Side-chain swaps in a minibinder against a DUF1934 protein

The target is a DUF1934 domain-containing protein from Phascolarctobacterium.

Target sequence: MEMKKVRIHVKSYEKNNNEKAAIETVSFGRMAEKNGKFYVFYDETEAVGMQGTKTTIKWNYDNVVIIRSGTVESRQEFAQGLECISVYKTPYITFGLKTNTEYLYVYCRDGIWNIELEYMLEIAGQEQSEMKIKITIEEDAHGH

Starting binder sequence: MNKNLEIIGADVSEEEFKRRYARYKRIVEEASKKEGLSPEIIKAITDFLLNTQTGYPADLKFN

Folding the sequences together gives this model.
């Protein structure tokens, strides 16, 4: 079964205390649709000693799940008002992640999927950060 | 050359980035204090955690 080539554009913002910063990135992967759910698959950024992680983003209009598998394993689920308690597993340690989804808006416009997320993030029981993320997924015409 | 991530832009000062990295490093150090991990392994976990949760590359340049 052949999947569509896509580009995954992510604009993310993190605020902790009075510190705020934003970054914008593009990754390339493949997209599939099955039973009213959508999936993108791409390889994560390679870090020395932490190579071999793949990311899956699975979504519908009300729910988004970001799954990491391989060297690092994690599963973060987002839905309006949802508290998600999960683990972040590495080859060396495992620790907890907690997210509280404050806002989720998923829409498709002109064949381009958009996922807007706002959530509080707590890592290993440490102080929370406010996260704002917009993910845009579109067919990759870049394949020249 | 096997990178699958392109950075289009980053809006962060060097000082803000250093504080952010230090915070993530502190989180990893506390989570692993009983494991006796080497500084190199702590750095690898910190770099990956920062990147996967915020999008920031650990080697962001400010020159």
């Amino acid at each position: 079964m052949e999947m569509k080539k896509v580009r995954i554009h992510v604009k993310s913002y993190e605020k902790n205390n009075n510190e705020k910063a934003a970054i914008e990135t593009v990754s390339f992967g493949r997209m599939a649709e099955k039973n009213g759910k959508f999936y993108v698959f791409y390889d994560e950024t390679e870090a020395v000693g932490m190579q071999g992680t793949k990311t899956t983003i699975k979504w519908n209009y009300d729910n988004v799940v970001i799954i990491r598998s391989g060297t690092v394993e994690s599963r973060q689920e987002f839905a309006q008002g949802l508290e998600c308690i999960s683990v972040y597993k590495t080859p060396y340690i495992t620790f907890g992640l907690k997210t509280n989804t404050e806002y989720l808006y998923v829409y498709c416009r002109d064949g381009i999927w958009n996922i807007e997320l706002e959530y509080m993030l707590e890592i290993a029981g440490q102080e929370q950060s406010e996260m704002k993320i917009k993910i845009t997924i579109e067919e990759d015409a870049h394949g020249h | 050359m096997n990178k699958n991530l392109e950075i289009i832009g980053a809006d962060v000062s060097e000082e803000e980035f250093k504080r952010r990295y230090a915070r993530y490093k502190r989180i990893v150090e506390e989570a692993s204090k009983k494991e006796g991990l080497s500084p190199e392994i702590i750095k690898a976990i910190t770099d990956f955690l920062l990147n996967t949760q915020t999008g920031y590359p650990a080697d962001l340049k400010f020159n």

All structures and binding effects here are computed predictions, which only experiments could confirm.

What happens when the starting binder, our initial working design, changes glutamate 6 to lysine and glutamine 53 to serine? The pair is predicted to be deleterious and is dropped. On the binder's strand, Lys6 keeps the backbone hydrogen bond to target Val26 but loses contact with target Phe28. In the second helix, Ser53 gives up a hydrogen bond to target Gln76, while its backbone bonds to target Tyr119. Serine may be too short to replace glutamine, though either swap could be responsible.

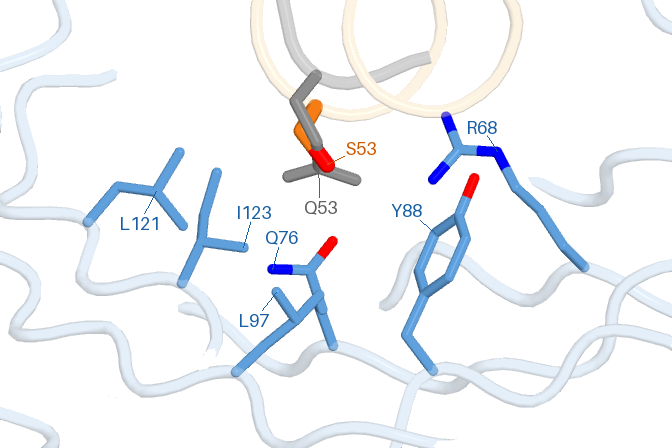
Glutamine 53 to serine near target Gln76 and Tyr88, with the old side chain gray, the new one orange and target residues blue. Dashes in these pictures mark polar contacts in a single prediction; the discussion ignores those that don't recur across predictions.

How does a mutant combining leucine 5 to serine, glutamate 16 to aspartate and phenylalanine 48 to leucine fare? It is predicted to be neutral, so the working design stands. Binder loop residue 5 trades contact with target Thr25 for hydrogen bonds to target Ser27 and Asp43, and residue 16 remains peripheral. In the second helix, Leu48 still meets target Met50 and Val72, suggesting that this patch does not require an aromatic ring.

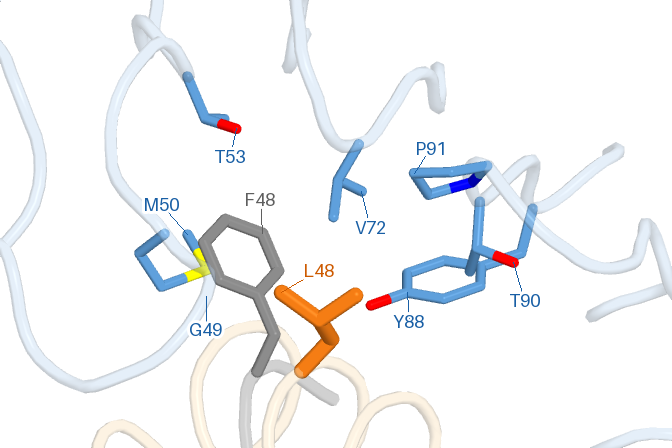
Phenylalanine 48 to leucine, with target Met50, Val72, Tyr88 and Thr90.

What about isoleucine 8 to tryptophan, isoleucine 27 to valine and glutamate 35 to tyrosine? This mutant is predicted to be deleterious and is set aside. Binder Trp8 keeps its backbone pairing with target Glu24 and reaches target His9. Binder Val27 still meets target Ile123, and Tyr35 stays against target Ile93. Binder residues 7 and 10, however, both lose contact with target Ile23. The bulky tryptophan may disturb the strand, but its effect is not isolated.

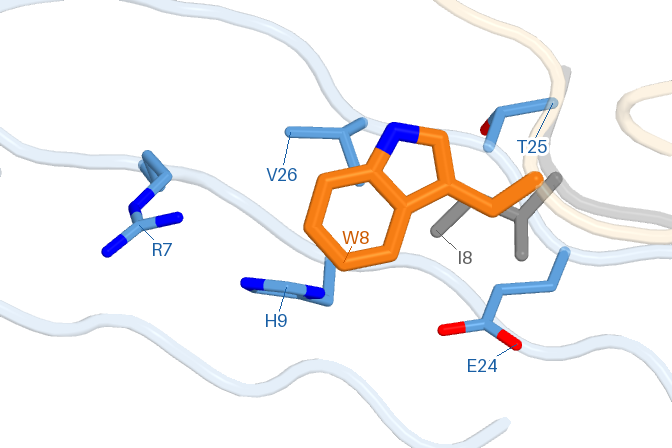
Isoleucine 8 to tryptophan, with target His9, Glu24 and Val26.

What does asparagine 51 to leucine do in the second helix? The swap is predicted to be beneficial and enters the working design. Asparagine forms a hydrogen bond to target Thr45, whereas leucine only grazes target Glu44 and Thr45. Elsewhere, binder Met1 settles against target residues 46 to 48. The local contacts do not explain the gain, although leucine's greater preference for helices may contribute.

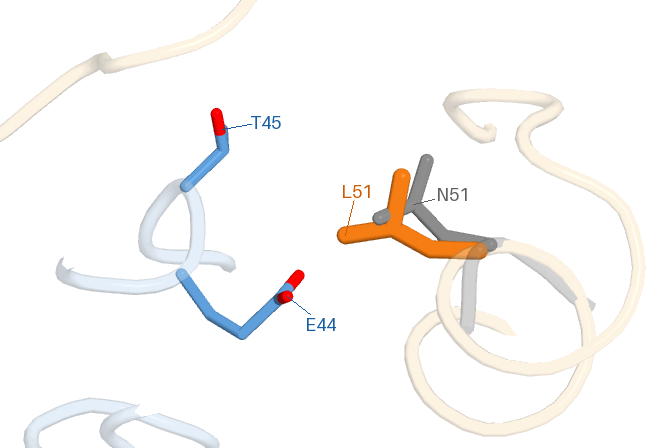
Asparagine 51 to leucine beside target Glu44 and Thr45.

Does changing the neighboring threonine 52 to serine matter? The predicted effect is neutral, and threonine stays. Both residues lie against target Arg68, bond to it through their backbone and form a hydrogen bond to target Tyr88. Serine preserves the hydroxyl, so threonine's extra methyl group appears dispensable.

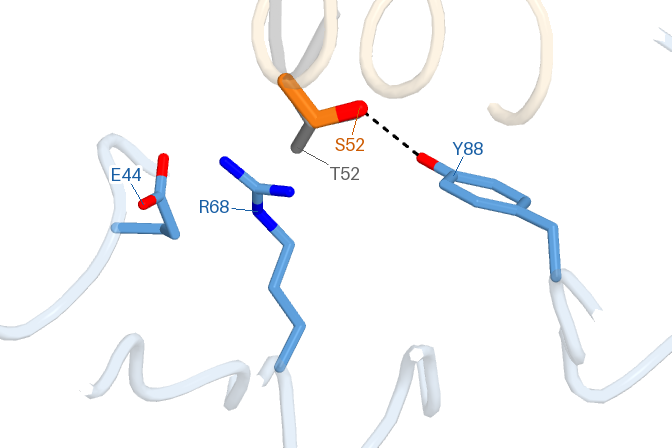
Threonine 52 to serine, with target Glu44, Arg68 and Tyr88.

What follows from arginine 23 to leucine in the first helix? This is predicted to be neutral and is not adopted. Arginine forms salt bridges with target Glu14 and Glu19, while leucine rests against target Glu127. Binder Asp11 gains a salt bridge to target Lys20, which may compensate. Alternatively, the original charge pairs may be worth little in competition with water.

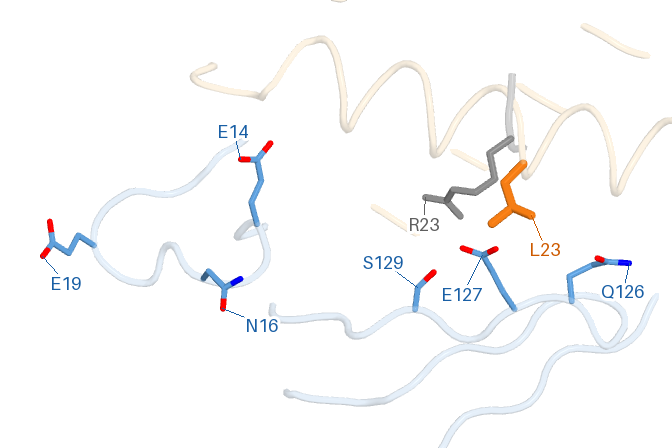
Arginine 23 to leucine, with target Glu14, Glu19 and Glu127.

How does the strand respond to isoleucine 7 to glutamine? The swap is predicted to be neutral, leaving the working design unchanged. Glutamine largely loses isoleucine's hydrophobic contact with target Ile23. Binder Pro57 and Leu60 now touch that same residue, plausibly making up the difference.

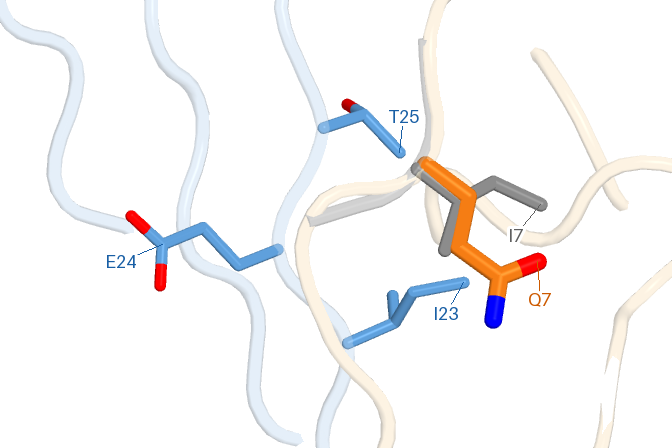
Isoleucine 7 to glutamine alongside target Ile23, Glu24 and Thr25.

What is the effect of asparagine 4 to phenylalanine? It is predicted to be deleterious, so asparagine stays. From the loop before the strand, binder Asn4 forms hydrogen bonds to the backbone of target Phe28 and Asp43, while its own backbone bonds to target Ser27 and Thr45. Phenylalanine loses all of these and only brushes the surface. The small amide probably anchors the loop in a way that a nonpolar ring cannot.

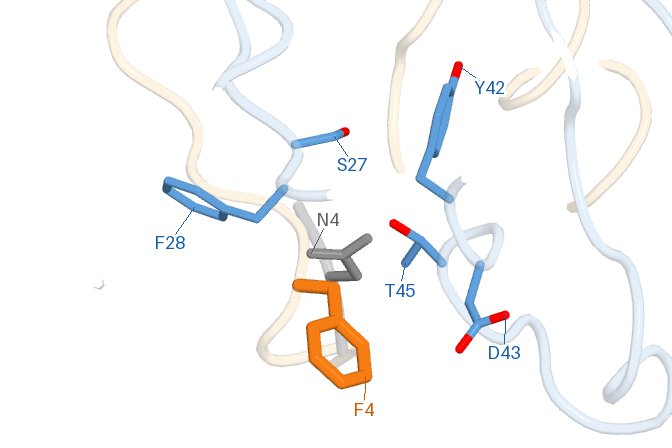
Asparagine 4 to phenylalanine, with target Ser27, Phe28, Asp43 and Thr45.

What if the swap is threonine 52 to lysine? The mutant is predicted to be strongly deleterious and is discarded. Lysine gains a salt bridge to target Glu44 and a hydrogen bond to the backbone of target Thr45, but loses the bonds to target Arg68 and Tyr88. Since serine keeps those bonds and is tolerated, the site seems to suit a small hydroxyl-bearing residue, and a new charge pair is apparently no substitute.

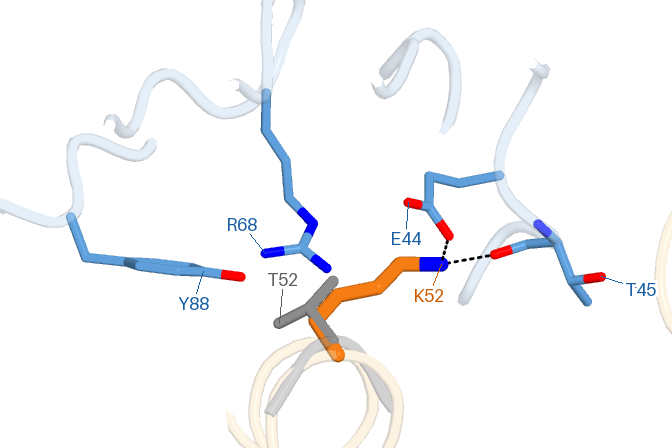
Threonine 52 to lysine among target Glu44, Thr45, Arg68 and Tyr88.

How does leucine 5 to arginine compare with the working design? It is predicted to be neutral and is not kept. Arginine maintains the loop's contact with target Thr25 and exchanges its interactions with target Thr45 for a salt bridge to target Glu44. The gains and losses appear to cancel.

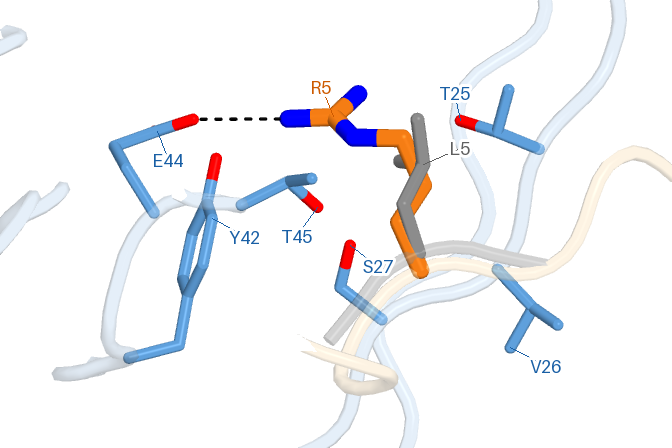
Leucine 5 to arginine, with target Thr25, Glu44 and Thr45.

What comes of pairing leucine 51 to arginine with glutamine 53 to leucine? Together they are predicted to be deleterious, and neither is retained. Binder Arg51 gains a salt bridge to target Glu44, while Leu53 nestles against target Tyr88, Leu97 and Ile123 at the cost of the hydrogen bond to target Gln76. Both mutants that remove binder Gln53 fare worse, hinting that this bond matters. Here, though, giving up the favorable Leu51 could also explain the result.

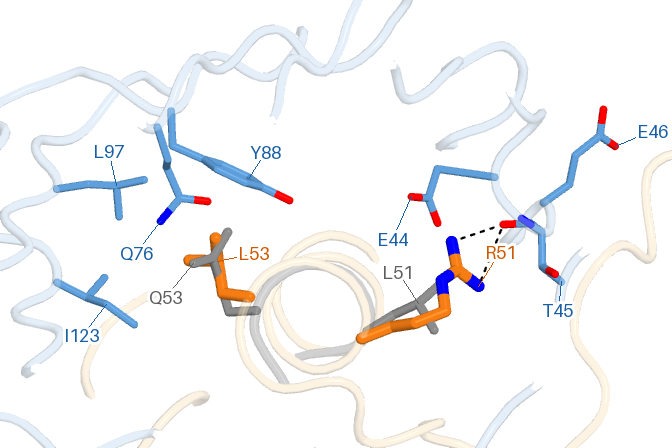
Leucine 51 to arginine and glutamine 53 to leucine, with target Glu44, Gln76, Tyr88 and Leu97.

What happens with alanine 10 to serine, isoleucine 27 to arginine and leucine 49 to tyrosine? The combination is predicted to be strongly deleterious and is rejected. Beforehand, binder Ala10 touches target Ile23, binder Ile27 meets target Ile123 and Gln126, and binder Leu49 sits among target Tyr88, Phe95 and Ile123. The mutant cannot be placed reliably on the target, so its contacts are unknown. Adding polar groups at largely hydrophobic sites is a plausible cause, but no single swap can be blamed.

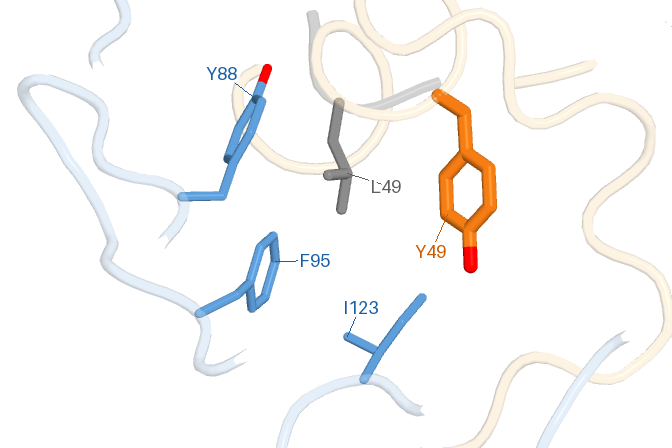
The site of leucine 49 to tyrosine, with target Tyr88, Phe95 and Ile123.

How does asparagine 4 to phenylalanine behave alongside arginine 20 to tryptophan and glutamate 35 to isoleucine? The predicted effect is strongly deleterious, and the working design stands. Binder Phe4 again forfeits the loop's hydrogen bonds. In the first helix, Trp20 stays against target Glu14 and Ala21 but lacks arginine's salt bridge and hydrogen bonds, while binder Ile35 still touches target Ile93. The penalty exceeds that of Phe4 alone, suggesting that one or both companions add to it.

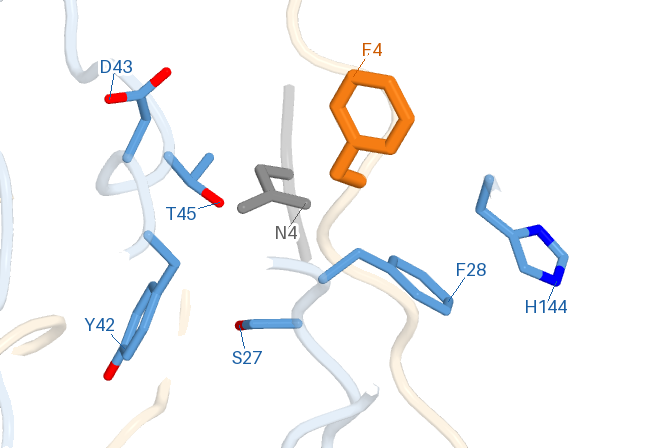
Asparagine 4 to phenylalanine in the triple mutant, with target Ser27, Phe28 and Asp43.

What do isoleucine 7 to valine and phenylalanine 48 to valine do together? They are predicted to be beneficial, and both join the working design. Binder Val7 preserves the contact with target Ile23. Binder Val48 stays against target Met50 and Val72, adds target Ala47 and retains its backbone hydrogen bond to target Tyr88. Binder Ala44 now reaches target Met50 too. A smaller residue at 48 may let the helix sit more snugly, though the credit belongs to the pair.

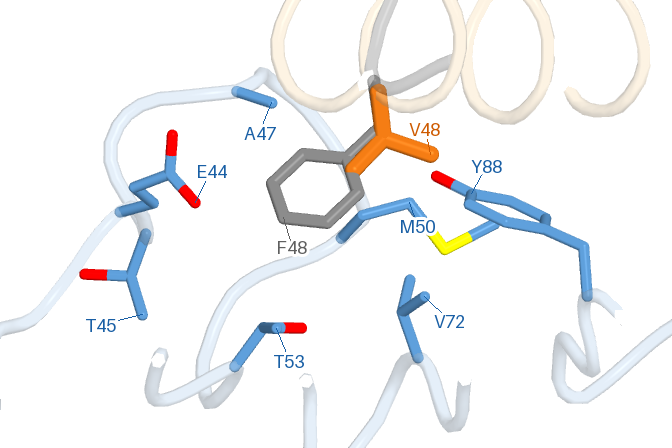
Phenylalanine 48 to valine, with target Ala47, Met50, Val72 and Tyr88.

Where do asparagine 4 to isoleucine, alanine 10 to arginine and isoleucine 45 to tryptophan lead? This mutant is predicted to be strongly deleterious and is dropped. Binder Ile4 loses the loop's hydrogen bonds, as phenylalanine does, and Arg10 lies against target Ile23. In the second helix, Trp45 keeps target Tyr92 and reaches target Thr90, but leaves target Met50 and Ile93. The missing loop anchor probably contributes, and the two larger side chains may add a poor fit.

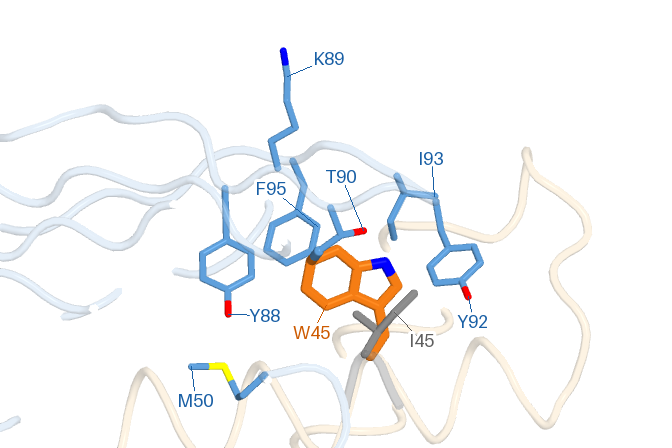
Isoleucine 45 to tryptophan, with target Met50, Thr90, Tyr92 and Ile93.

What results from glycine 9 to lysine, arginine 20 to methionine and tyrosine 56 to phenylalanine? The trio is predicted to be beneficial and is carried into the working design. Binder Lys9 keeps the backbone pairing with target Glu24 and now also rests against it. Binder Met20 retains contact with target Glu14 and Ala21 without the salt bridge. In the closing loop, Phe56 loses a hydrogen bond to the backbone of target Ala22 but covers target Ala21, Ala22 and Ile23. Better packing along this target strand may outweigh the lost polar bonds, and replacing glycine may steady the binder's strand, but the contributions cannot be separated.

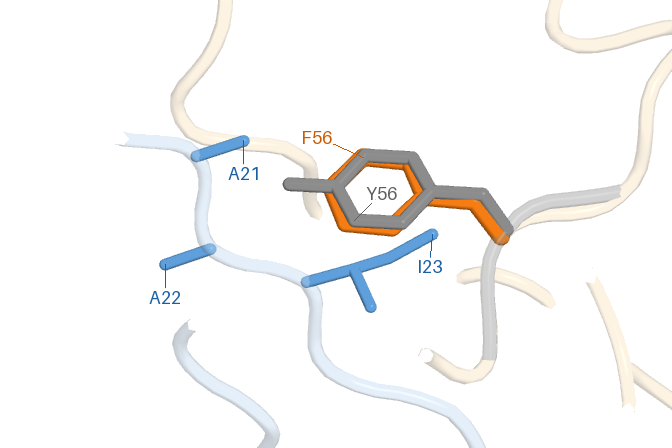
Tyrosine 56 to phenylalanine beside target Ala21, Ala22 and Ile23.

How does leucine 49 to phenylalanine fare? It is predicted to be neutral, so leucine remains. The ring keeps the contacts with target Tyr88, Phe95 and Ile123 and adds target Leu97, while binder Glu35 loses touch with target Ile93. This hydrophobic site seems to have room for a larger residue without rewarding it.

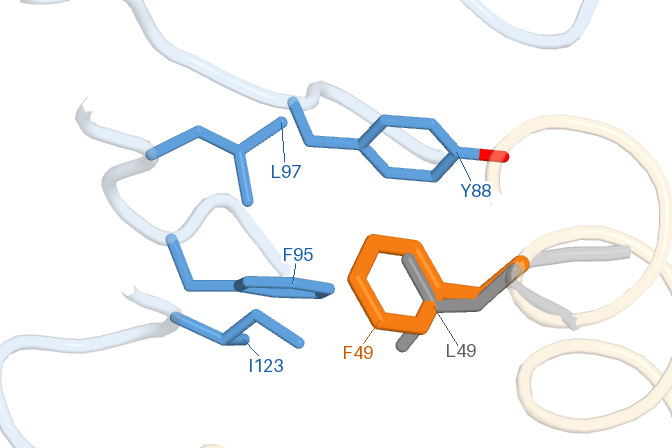
Leucine 49 to phenylalanine among target Tyr88, Phe95, Leu97 and Ile123.

Does isoleucine 8 to leucine make a difference? The swap is predicted to be neutral and is not taken up. Leucine loses contact with target Thr25 but preserves the backbone bond to target Glu24 and the packing against target Glu24 and Val26. The exact branching of this side chain appears unimportant.

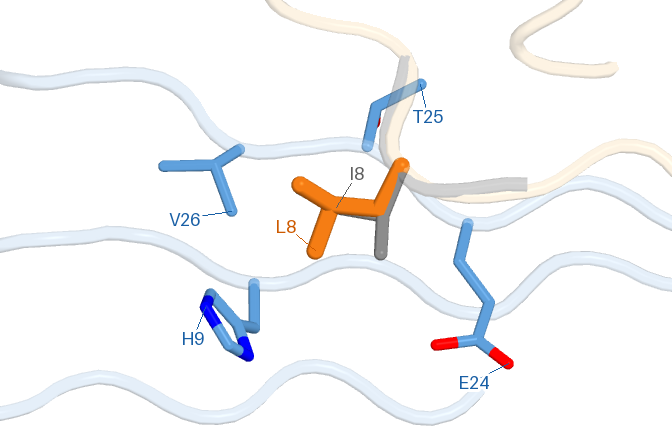
Isoleucine 8 to leucine, with target Glu24, Thr25 and Val26.

What about asparagine 2 to phenylalanine, arginine 26 to glutamate and isoleucine 27 to arginine? The mutant is predicted to be neutral, and the working design is unchanged. Binder positions 2 and 26 make little or no target contact in either form. Binder Arg27 stays against target Ile123 and Gln126, presumably through its hydrocarbon stem, and adds hydrogen bonds to target Ser129 and the backbone of target Glu127. Its tolerance here suggests that Arg27 alone does not explain the large penalty seen with binder Ser10 and Tyr49, although the backgrounds differ.

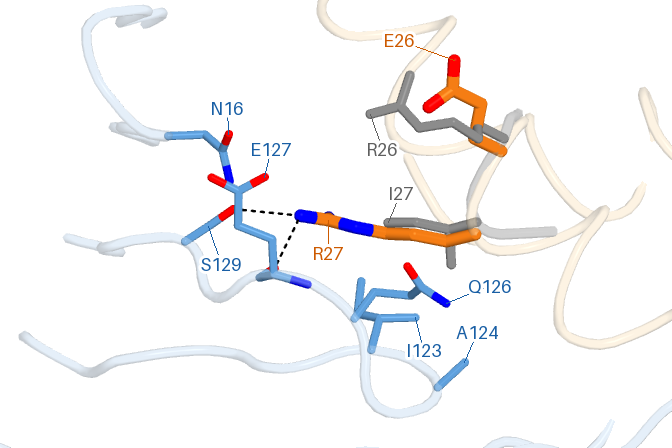
Isoleucine 27 to arginine and arginine 26 to glutamate, with target Ile123, Gln126, Glu127 and Ser129.

The best design overall combines isoleucine 7 to valine, glycine 9 to lysine, arginine 20 to methionine, phenylalanine 48 to valine, asparagine 51 to leucine and tyrosine 56 to phenylalanine. Relative to the start, this set is predicted to be strongly beneficial, and the interface is modelled with confidence.

Final binder sequence: MNKNLEVIKADVSEEEFKRMYARYKRIVEEASKKEGLSPEIIKAITDVLLLTQTGFPADLKFN

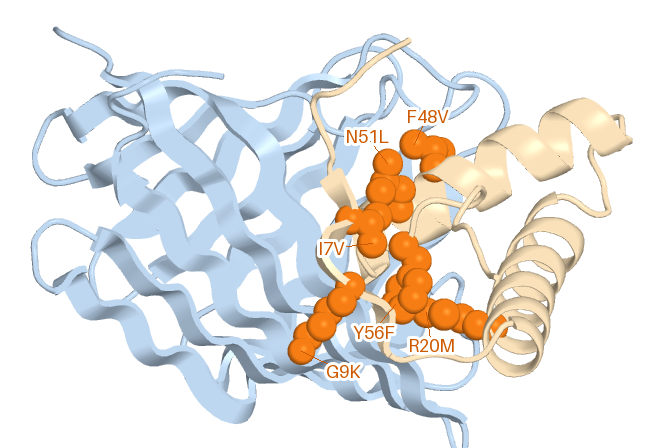
The final complex, with the target pale blue, the binder pale orange and side chains that differ from the start as orange spheres.

Against this target, the predictions favor a binder whose residues 6 to 11 pair backbone to backbone with target Ala22, Glu24 and Val26, preceded by a hydrogen-bonding asparagine at position 4. Modest aliphatic side chains suit binder positions 7 and 8, although 7 also accepts glutamine. Binder Lys9, Met20 and Phe56 are favored as a group along the same target strand.

In the binder's second helix, the predictions favor hydrophobic residues of moderate size: Ile45 against target Tyr92 and Ile93, Val48 against target Met50 and Val72, leucine or phenylalanine at 49 against target Tyr88, Phe95 and Ile123, and leucine at 51. Beside these, they favor threonine or serine at 52 for target Arg68 and Tyr88, and probably glutamine at 53 for target Gln76.

The clearest things to avoid are a bulky nonpolar residue at binder position 4 and lysine at 52. Tryptophan at 8, 20 or 45 and tyrosine at 49 are suspect, though each appears only with other swaps. Extra salt bridges to target Glu44 bring no predicted gain in any mutant that forms them, so the predictions favor close fit and preserved hydrogen bonds at the anchoring positions over added charge pairs.